Student: What is the target, and where does the binder sit?

Tutor: It is a protein from Gammaproteobacteria, or possibly one domain of it, classed under "Transposase and inactivated derivatives". The site combines its N-terminal loop with a largely hydrophobic helical surface and a loop beyond it.

Student: Here is the target sequence: MPIIAPIPRNERRHMHKAVHKTADKNHARRLMAMLMLHRGESLTHVAKTLCAARSSVGRWINWFTLFGAEGLKSLPPGRQRK

And here is the starting design, an 88-residue minibinder: MKGVDLSKMSEKELDKLLAEARERFMKKFAREGKKMPGIKMSDKALKKRIDEAWERQEPHYRAMHKAAVANPKDKRLSKAFKEIIDDL

Structure prediction before any mutation:
């Protein structure tokens, strides 16, 4: 079972186009992560494939849940220092 | 959230956990949503968007719980849920 709610087909189509168009490699990575999760790929596999921490993918999921693909453009820095 | 195991969690425990997570979600994204470049939104509009996002996501968390209960040997859903909730 996928760990994220289903993404509508029209939104997925726009996300695939955005992956191709964006100049921001981190934006592209975060978009690809959501598309992989939609397909049912595990969080661990997505993190490994995209060279990201599992906690980073979790954070991307939270931002995507709230703001959709637009939220992944403007995501704040990942790790917080003490 | 150390020790979270969705497969052993009652619905009442899940209700409490999700209510707490929703509160943290609202506070975090009300603050951070205003920092997003190119997004202009009143506090009321942002709150409404957060509420709507949570309403879409909560049923999926409950579906994950049901799936984890049905397959308690597979801990992948519990681990993923923990990563999502720990960010809040």
């Amino acid at each position: 079972m996928p760990i994220i709610a289903p993404i509508p087909r029209n939104e997925r189509r726009h996300m695939h186009k955005a992956v191709h168009k964006t100049a921001d490699k981190n934006h592209a990575r975060r978009l690809m992560a959501m598309l992989m999760l939609h397909r049912g790929e595990s969080l661990t596999h997505v993190a490994k494939t995209l060279c990201a921490a599992r906690s980073s993918v979790g954070r991307w999921i939270n931002w995507f849940t709230l703001f959709g693909a637009e939220g992944l453009k403007s995501l704040p820095p990942g790790r917080q220092r003490k | 959230m150390k020790g979270v195991d969705l497969s052993k969690m009652s619905e009442k425990e899940l209700d409490k956990l999700l209510a707490e997570a929703r509160e943290r979600f609202m506070k975090k994204f009300a603050r951070e949503g205003k920092k997003m470049p190119g997004i202009k939104m009143s506090d009321k509009a942002l709150k409404k968007r957060i509420d709507e996002a949570w309403e879409r996501q909560e049923p999926h968390y409950r579906a994950m719980h049901k799936a984890a209960v049905a397959n308690p040997k597979d801990k992948r859903l519990s681990k993923a849920f923990k990563e999502i909730i720990d960010d809040l």

How do they meet?

Tutor: The binder's Phe25 and Phe29, in helix 1, lie against the target helix carrying Asn62, Trp63, Thr65 and Leu66. The binder's following loop and helix 2 reach target Phe67, while its His60 meets the target's N-terminal loop. Helix 3 touches target Ile3 and Leu43, among others. All the structures and binding outcomes here are predicted, not measured.

Student: The first trial makes Arg49Lys and His60Asn, both in helix 2. What happens?

Tutor: The pair is expected to reduce affinity, so the starting design remains the current lead. Lys49 still touches target Phe67 but loses arginine's hydrogen bonds to the target backbone. Asn60 trades histidine's backbone bonds at target Pro2 and Ile4 for one at Pro6, and the binder sits differently. Either edit could be responsible.

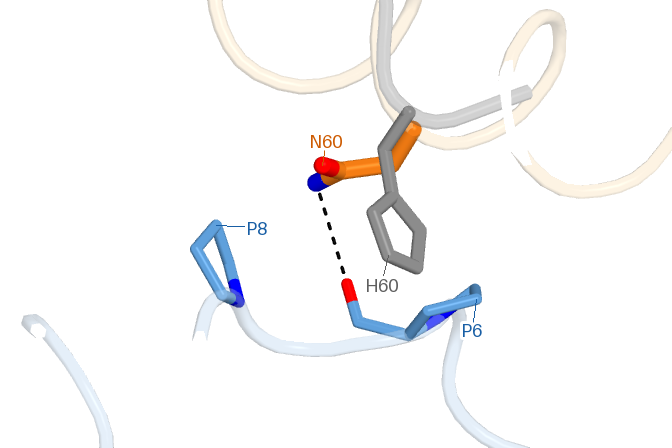
His60Asn beside target Pro6 and Pro8, with the old binder laid onto the new pose, the old side chain gray, the new one orange and target residues blue. In every panel, a dashed line is a polar contact in that particular model; the text follows the consensus of the predictions, so the two can differ.

Student: What about Ile39Lys in the loop with Ser78Asp in helix 3?

Tutor: The calculation favors them, and both enter the current lead. Ile39 has no steady contact, whereas Lys39 rests against target Phe67, perhaps through its long hydrocarbon stem. Position 78 makes no steady contact either way. The pose shifts: helix 1 loses some contacts, but binder Met41 reaches target Phe67 and binder Arg56 hydrogen-bonds to the backbone of target Thr65. Neither edit can be credited alone.

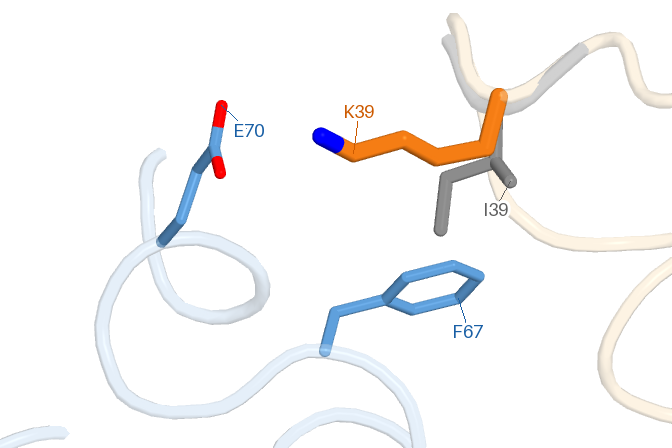
Ile39Lys with target Phe67 and Glu70, the old binder overlaid on the new pose.

Student: And Leu77Pro, in helix 3?

Tutor: It is expected to enhance affinity and is carried forward. Leucine and proline both touch target Met1, which binder Ala80 now meets too. Proline restricts the backbone and may adjust how this helix sits, though that is an inference.

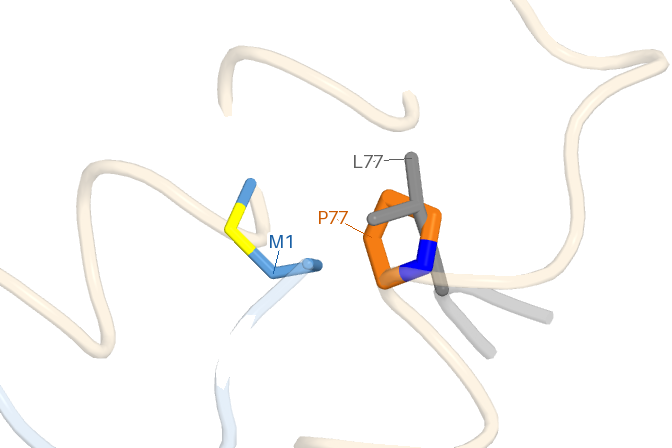
Leu77Pro beside target Met1.

Student: How do Phe25Ile in helix 1 and Ala63Lys in helix 2 fare?

Tutor: They are strongly disfavored by the calculation. Ile25 loses the ring's contact with target Thr65, and Lys63 loses alanine's faint touch on target Met1. New helix 3 contacts around target Leu43 do not compensate. The shorter, branched isoleucine may fit poorly, but the lysine could also contribute.

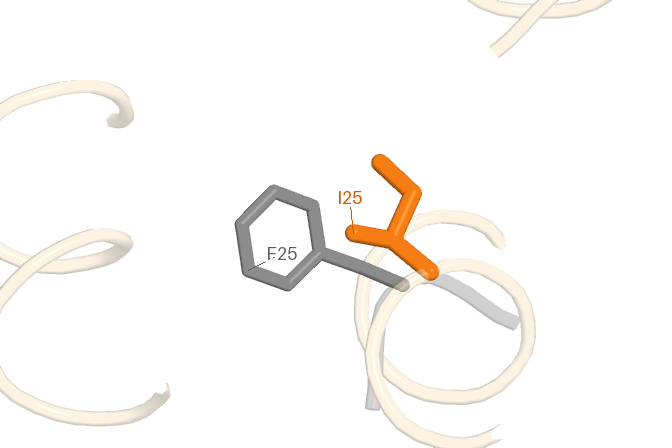
Phe25Ile, the old binder overlaid on the new pose, with no target residue near enough to draw.

Student: What comes of Met26Lys in helix 1 with Glu83Lys in helix 3?

Tutor: Together they are expected to enhance affinity, and this becomes the current lead. Neither residue at 26 has a steady target contact, while position 83 moves from target Ile3 to Leu43. The binder also becomes more positive, but the contacts do not clearly explain the gain.

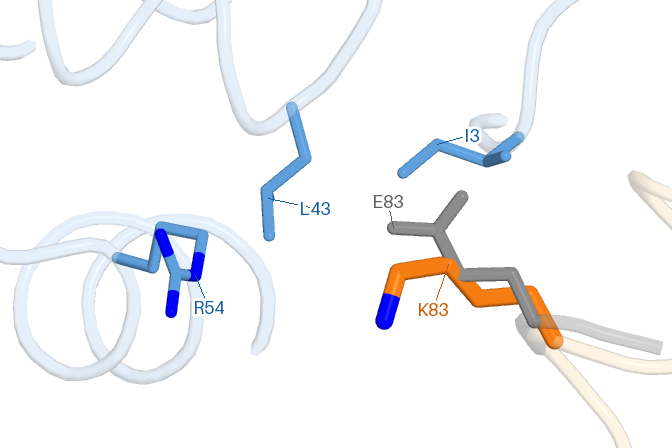
Glu83Lys with target Ile3, Leu43 and Arg54.

Student: Next is His60Gln, with Arg76Lys in helix 3.

Tutor: That is expected to reduce affinity greatly. His60 lies against target Met1, Ile4, Ala5 and Pro6 and hydrogen-bonds to the backbone of Pro2 and Ile4. Gln60 keeps only the Pro6 contact, and Lys76 loses a marginal one with target Met1. Losing the histidine ring and its bonds seems the likelier cause.

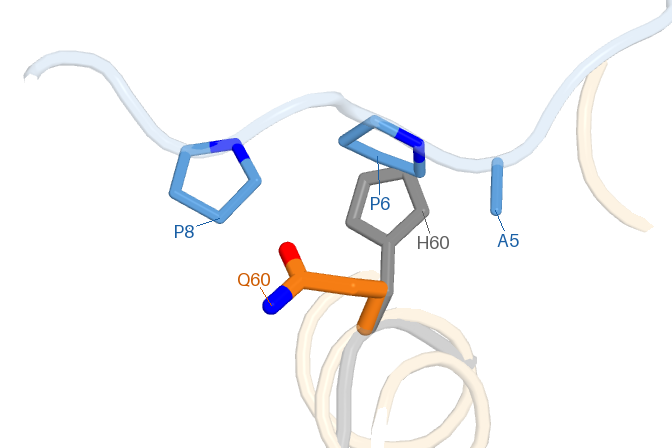
His60Gln with target Ala5, Pro6 and Pro8, the old binder overlaid on the new pose.

Student: And Gly33Ala in helix 1 with Pro37Met in the loop?

Tutor: Predicted affinity is about unchanged, so the current lead stays. Position 33 only grazes target Leu66 in either form. Met37 gives up proline's contacts with target Leu75 and Pro77 and finds target Phe67, possibly an even exchange of hydrophobic contacts.

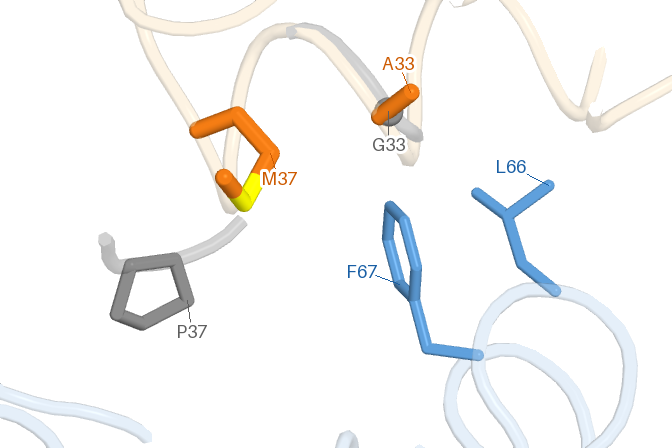
Pro37Met and Gly33Ala with target Leu66 and Phe67, the old binder overlaid on the new pose.

Student: What do Phe29Tyr and Arg76Tyr do?

Tutor: The calculation strongly disfavors them. Tyr29 keeps phenylalanine's contacts with target Asn62, Thr65 and Leu66 and adds a hydrogen bond to Asn62. Tyr76 only brushes the target, and binder Ala80 loses target Met1. These changes hardly explain so large a drop, though burying a hydroxyl can cost more than its hydrogen bond repays.

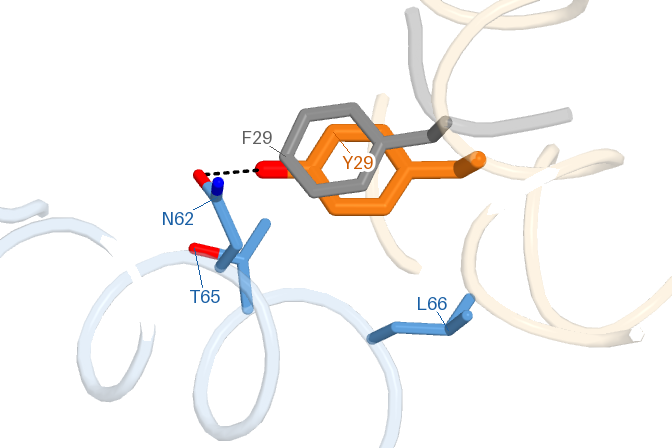
Phe29Tyr with target Asn62, Thr65 and Leu66.

Student: How about Phe29Ala with Pro37Ala?

Tutor: They are expected to reduce affinity sharply. Ala29 reaches only target Leu66, Ala37 has no steady partner, and the hydrogen bond from binder Lys28 to target Asn62 disappears. Methyl groups probably cannot cover the surfaces the two rings cover.

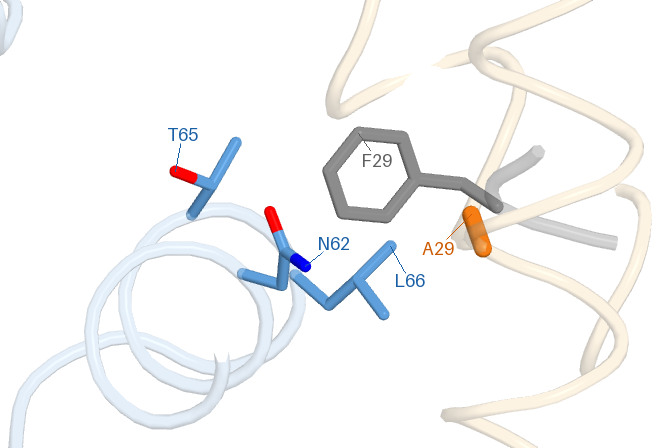
Phe29Ala with target Asn62, Thr65 and Leu66.

Student: Then Arg56Glu in helix 2 and Ile84His in helix 3?

Tutor: This pair is heavily disfavored by the calculation. Glutamate cannot donate arginine's hydrogen bond to the backbone of target Thr65, and binder Ala53 loses that residue too. The more polar His84 only skims target Ile3, where isoleucine makes a hydrophobic contact. Either loss may matter.

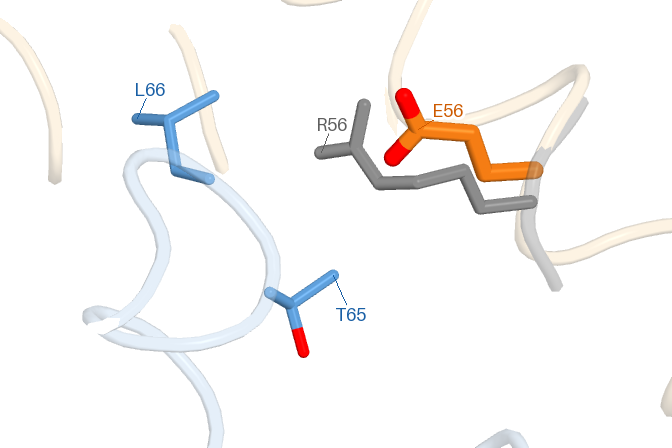
Arg56Glu with target Thr65 and Leu66.

Student: What does His60Tyr do alone?

Tutor: It leaves expected affinity about the same and is not adopted. Tyr60 still lies along target Ile4, Ala5 and Pro6 and keeps the backbone bond to Pro2, though not the one to Ile4. Beside the asparagine and glutamine trials, this suggests the site suits a ring that can donate a hydrogen bond.

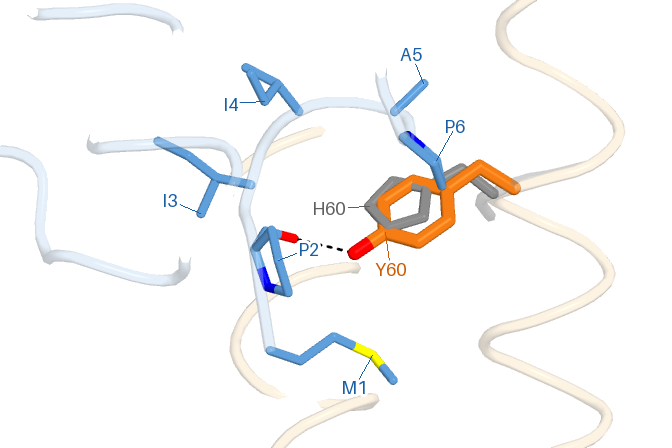
His60Tyr with target Met1 through Pro6.

Student: And Phe25Tyr together with Phe29Met?

Tutor: A large reduction in affinity is expected. Tyr25 keeps only a glancing contact with target Thr65. Met29 touches the same residues as phenylalanine, but binder Lys28 loses its bond to target Asn62. The added hydroxyl or the flexible methionine may unsettle helix 1.

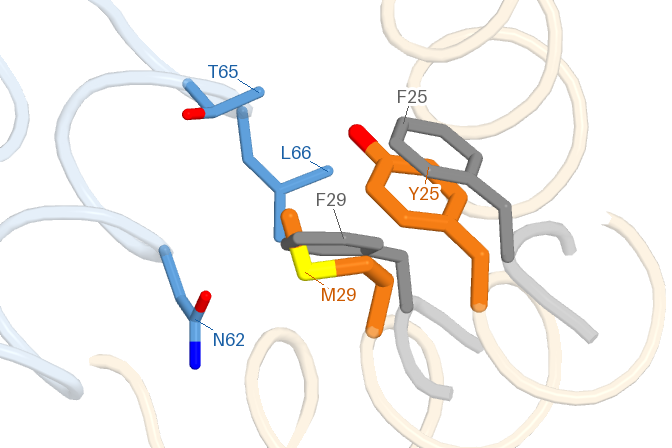
Phe29Met and Phe25Tyr with target Asn62, Thr65 and Leu66.

Student: What about Gln57Glu and Ala63Gly, both in helix 2?

Tutor: The calculation has no clear preference, so the current lead stands. Glu57 touches target Thr65 as glutamine does, with a similar shape. Gly63 loses a slight contact with target Met1, and binder His60 also parts from Met1, apparently at little cost.

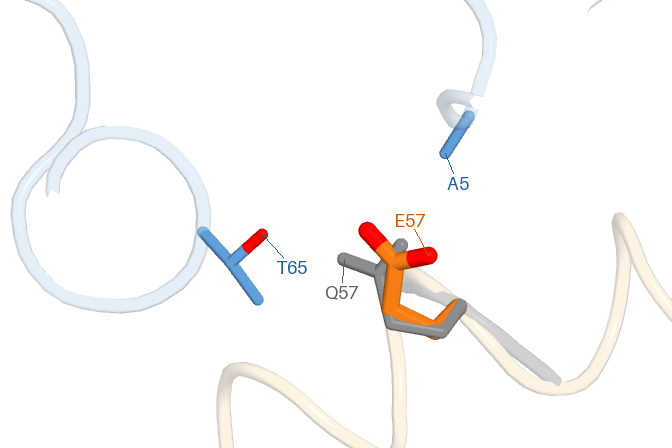
Gln57Glu with target Ala5 and Thr65.

Student: How do Phe29Asp and Glu32Lys, in helix 1, turn out?

Tutor: They are strongly disfavored by the calculation, and the binder cannot be placed reliably, so there are no new contacts to read. In the current lead, Glu32 only grazes target Asn62, while Phe29 covers target Asn62, Thr65 and Leu66. Putting a small, charged group there is the more plausible problem.

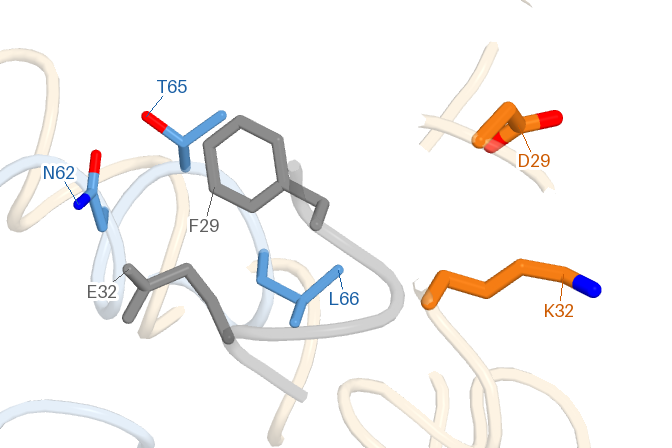
Phe29Asp and Glu32Lys with target Asn62, Thr65 and Leu66, the variant overlaid on the earlier design's pose.

Student: Suppose Phe29Ala comes with Gln57Tyr?

Tutor: That is expected to reduce affinity by a wide margin. Tyr57 keeps the contact with target Thr65, hydrogen-bonds to it and reaches target Ile4 and Ala5. But Ala29 again holds only target Leu66, and the bond from binder Lys28 goes. The added contacts seem not to replace the missing ring.

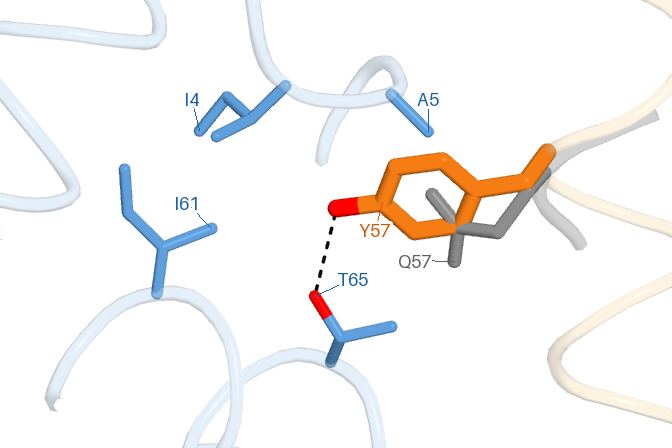
Gln57Tyr with target Ile4, Ala5, Ile61 and Thr65.

Student: And Glu32Ala with Pro37Phe?

Tutor: The calculation disfavors this heavily. Position 32 stays at the fringe of target Asn62, while Phe37 leaves target Leu75 and Pro77 for Trp63 and Phe67. The pose shifts, and the losses include binder Met36's contact with target Phe67.

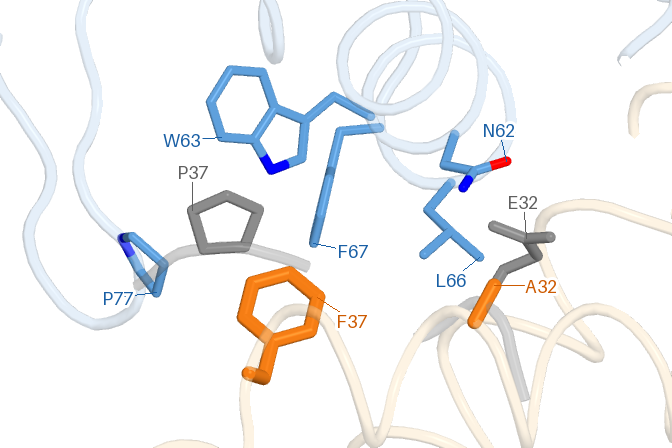
Pro37Phe and Glu32Ala with target Asn62, Trp63, Leu66, Phe67 and Pro77, the old binder overlaid on the new pose.

Student: What about Pro37Phe by itself?

Tutor: It is expected to reduce affinity greatly, even without Glu32Ala. The ring again moves to target Trp63 and Phe67. Methionine also leaves proline's partners with little net effect, so that departure alone is an unlikely explanation. A bulky, rigid ring may be harder for the loop to accommodate.

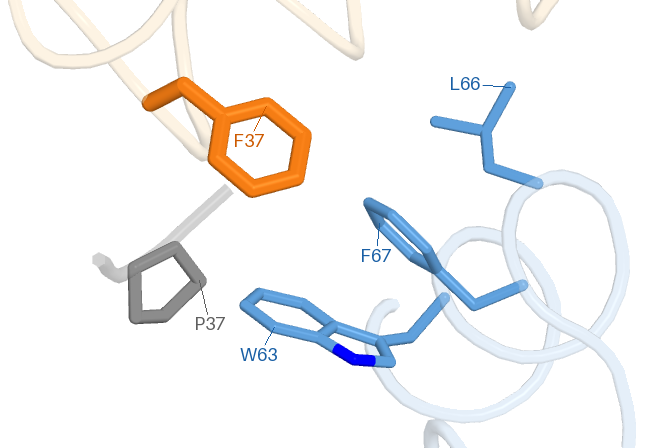
Pro37Phe with target Trp63, Leu66 and Phe67, the old binder overlaid on the new pose.

Student: And Phe25Gln alone?

Tutor: It is strongly disfavored by the calculation, which finds no dependable binding arrangement. Phe25 touches only target Thr65, so the size of the effect suggests that its hydrophobic ring also supports the binder's own structure, as a polar amide may not.

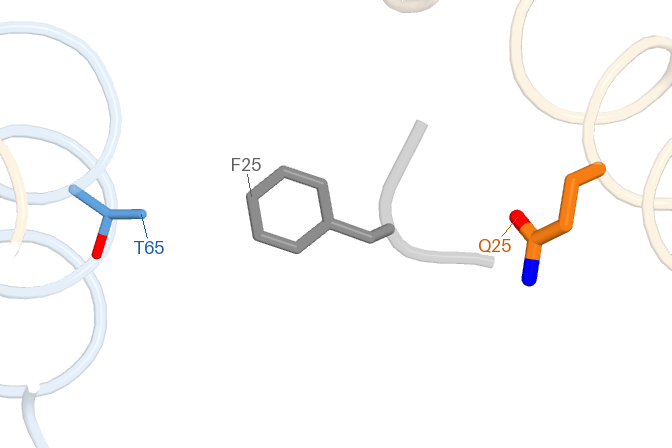
Phe25Gln with target Thr65, the variant overlaid on the earlier design's pose.

Student: Which design is best overall?

Tutor: The current lead, carrying Met26Lys, Ile39Lys, Leu77Pro, Ser78Asp and Glu83Lys. The calculation strongly favors it over the start, and its interface is predicted with confidence. Its sequence is: MKGVDLSKMSEKELDKLLAEARERFKKKFAREGKKMPGKKMSDKALKKRIDEAWERQEPHYRAMHKAAVANPKDKRPDKAFKKIIDDL

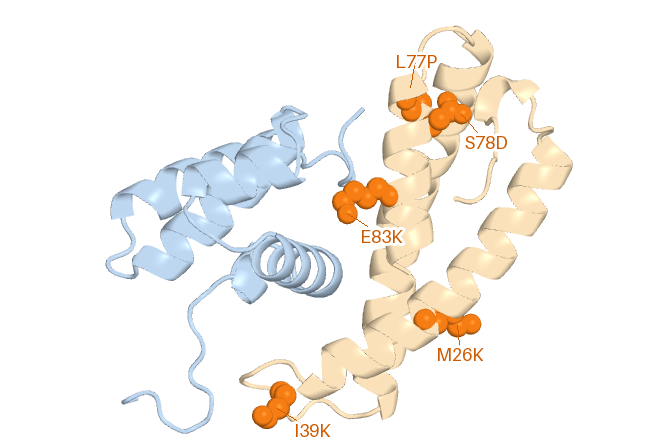
The whole final complex, with the target pale blue, the binder pale orange and side chains that differ from the start as orange spheres.

Student: So what does this target want from a binder?

Tutor: The predictions favor phenylalanine at binder positions 25 and 29, against the target helix around Thr65. Every replacement fares far worse, although only position 25 is tested alone. At 60 they favor a hydrogen-bonding ring, histidine or tyrosine, along the target's N-terminal backbone. In the binder's loop, Met36 and Met41 cover target Phe67, and proline suits position 37, where methionine appears tolerated.

On the evidence of paired edits, they also favor keeping Arg49 by target Leu66 and Phe67, Arg56 as a donor to the backbone of target Thr65, and Ile84 against target Ile3. In helix 3, proline is favored at 77, and Lys83 beside target Leu43 belongs to a favored pair. They argue against smaller or more polar side chains at 25 and 29, amides at 60 and phenylalanine at 37, even when new contacts appear in exchange.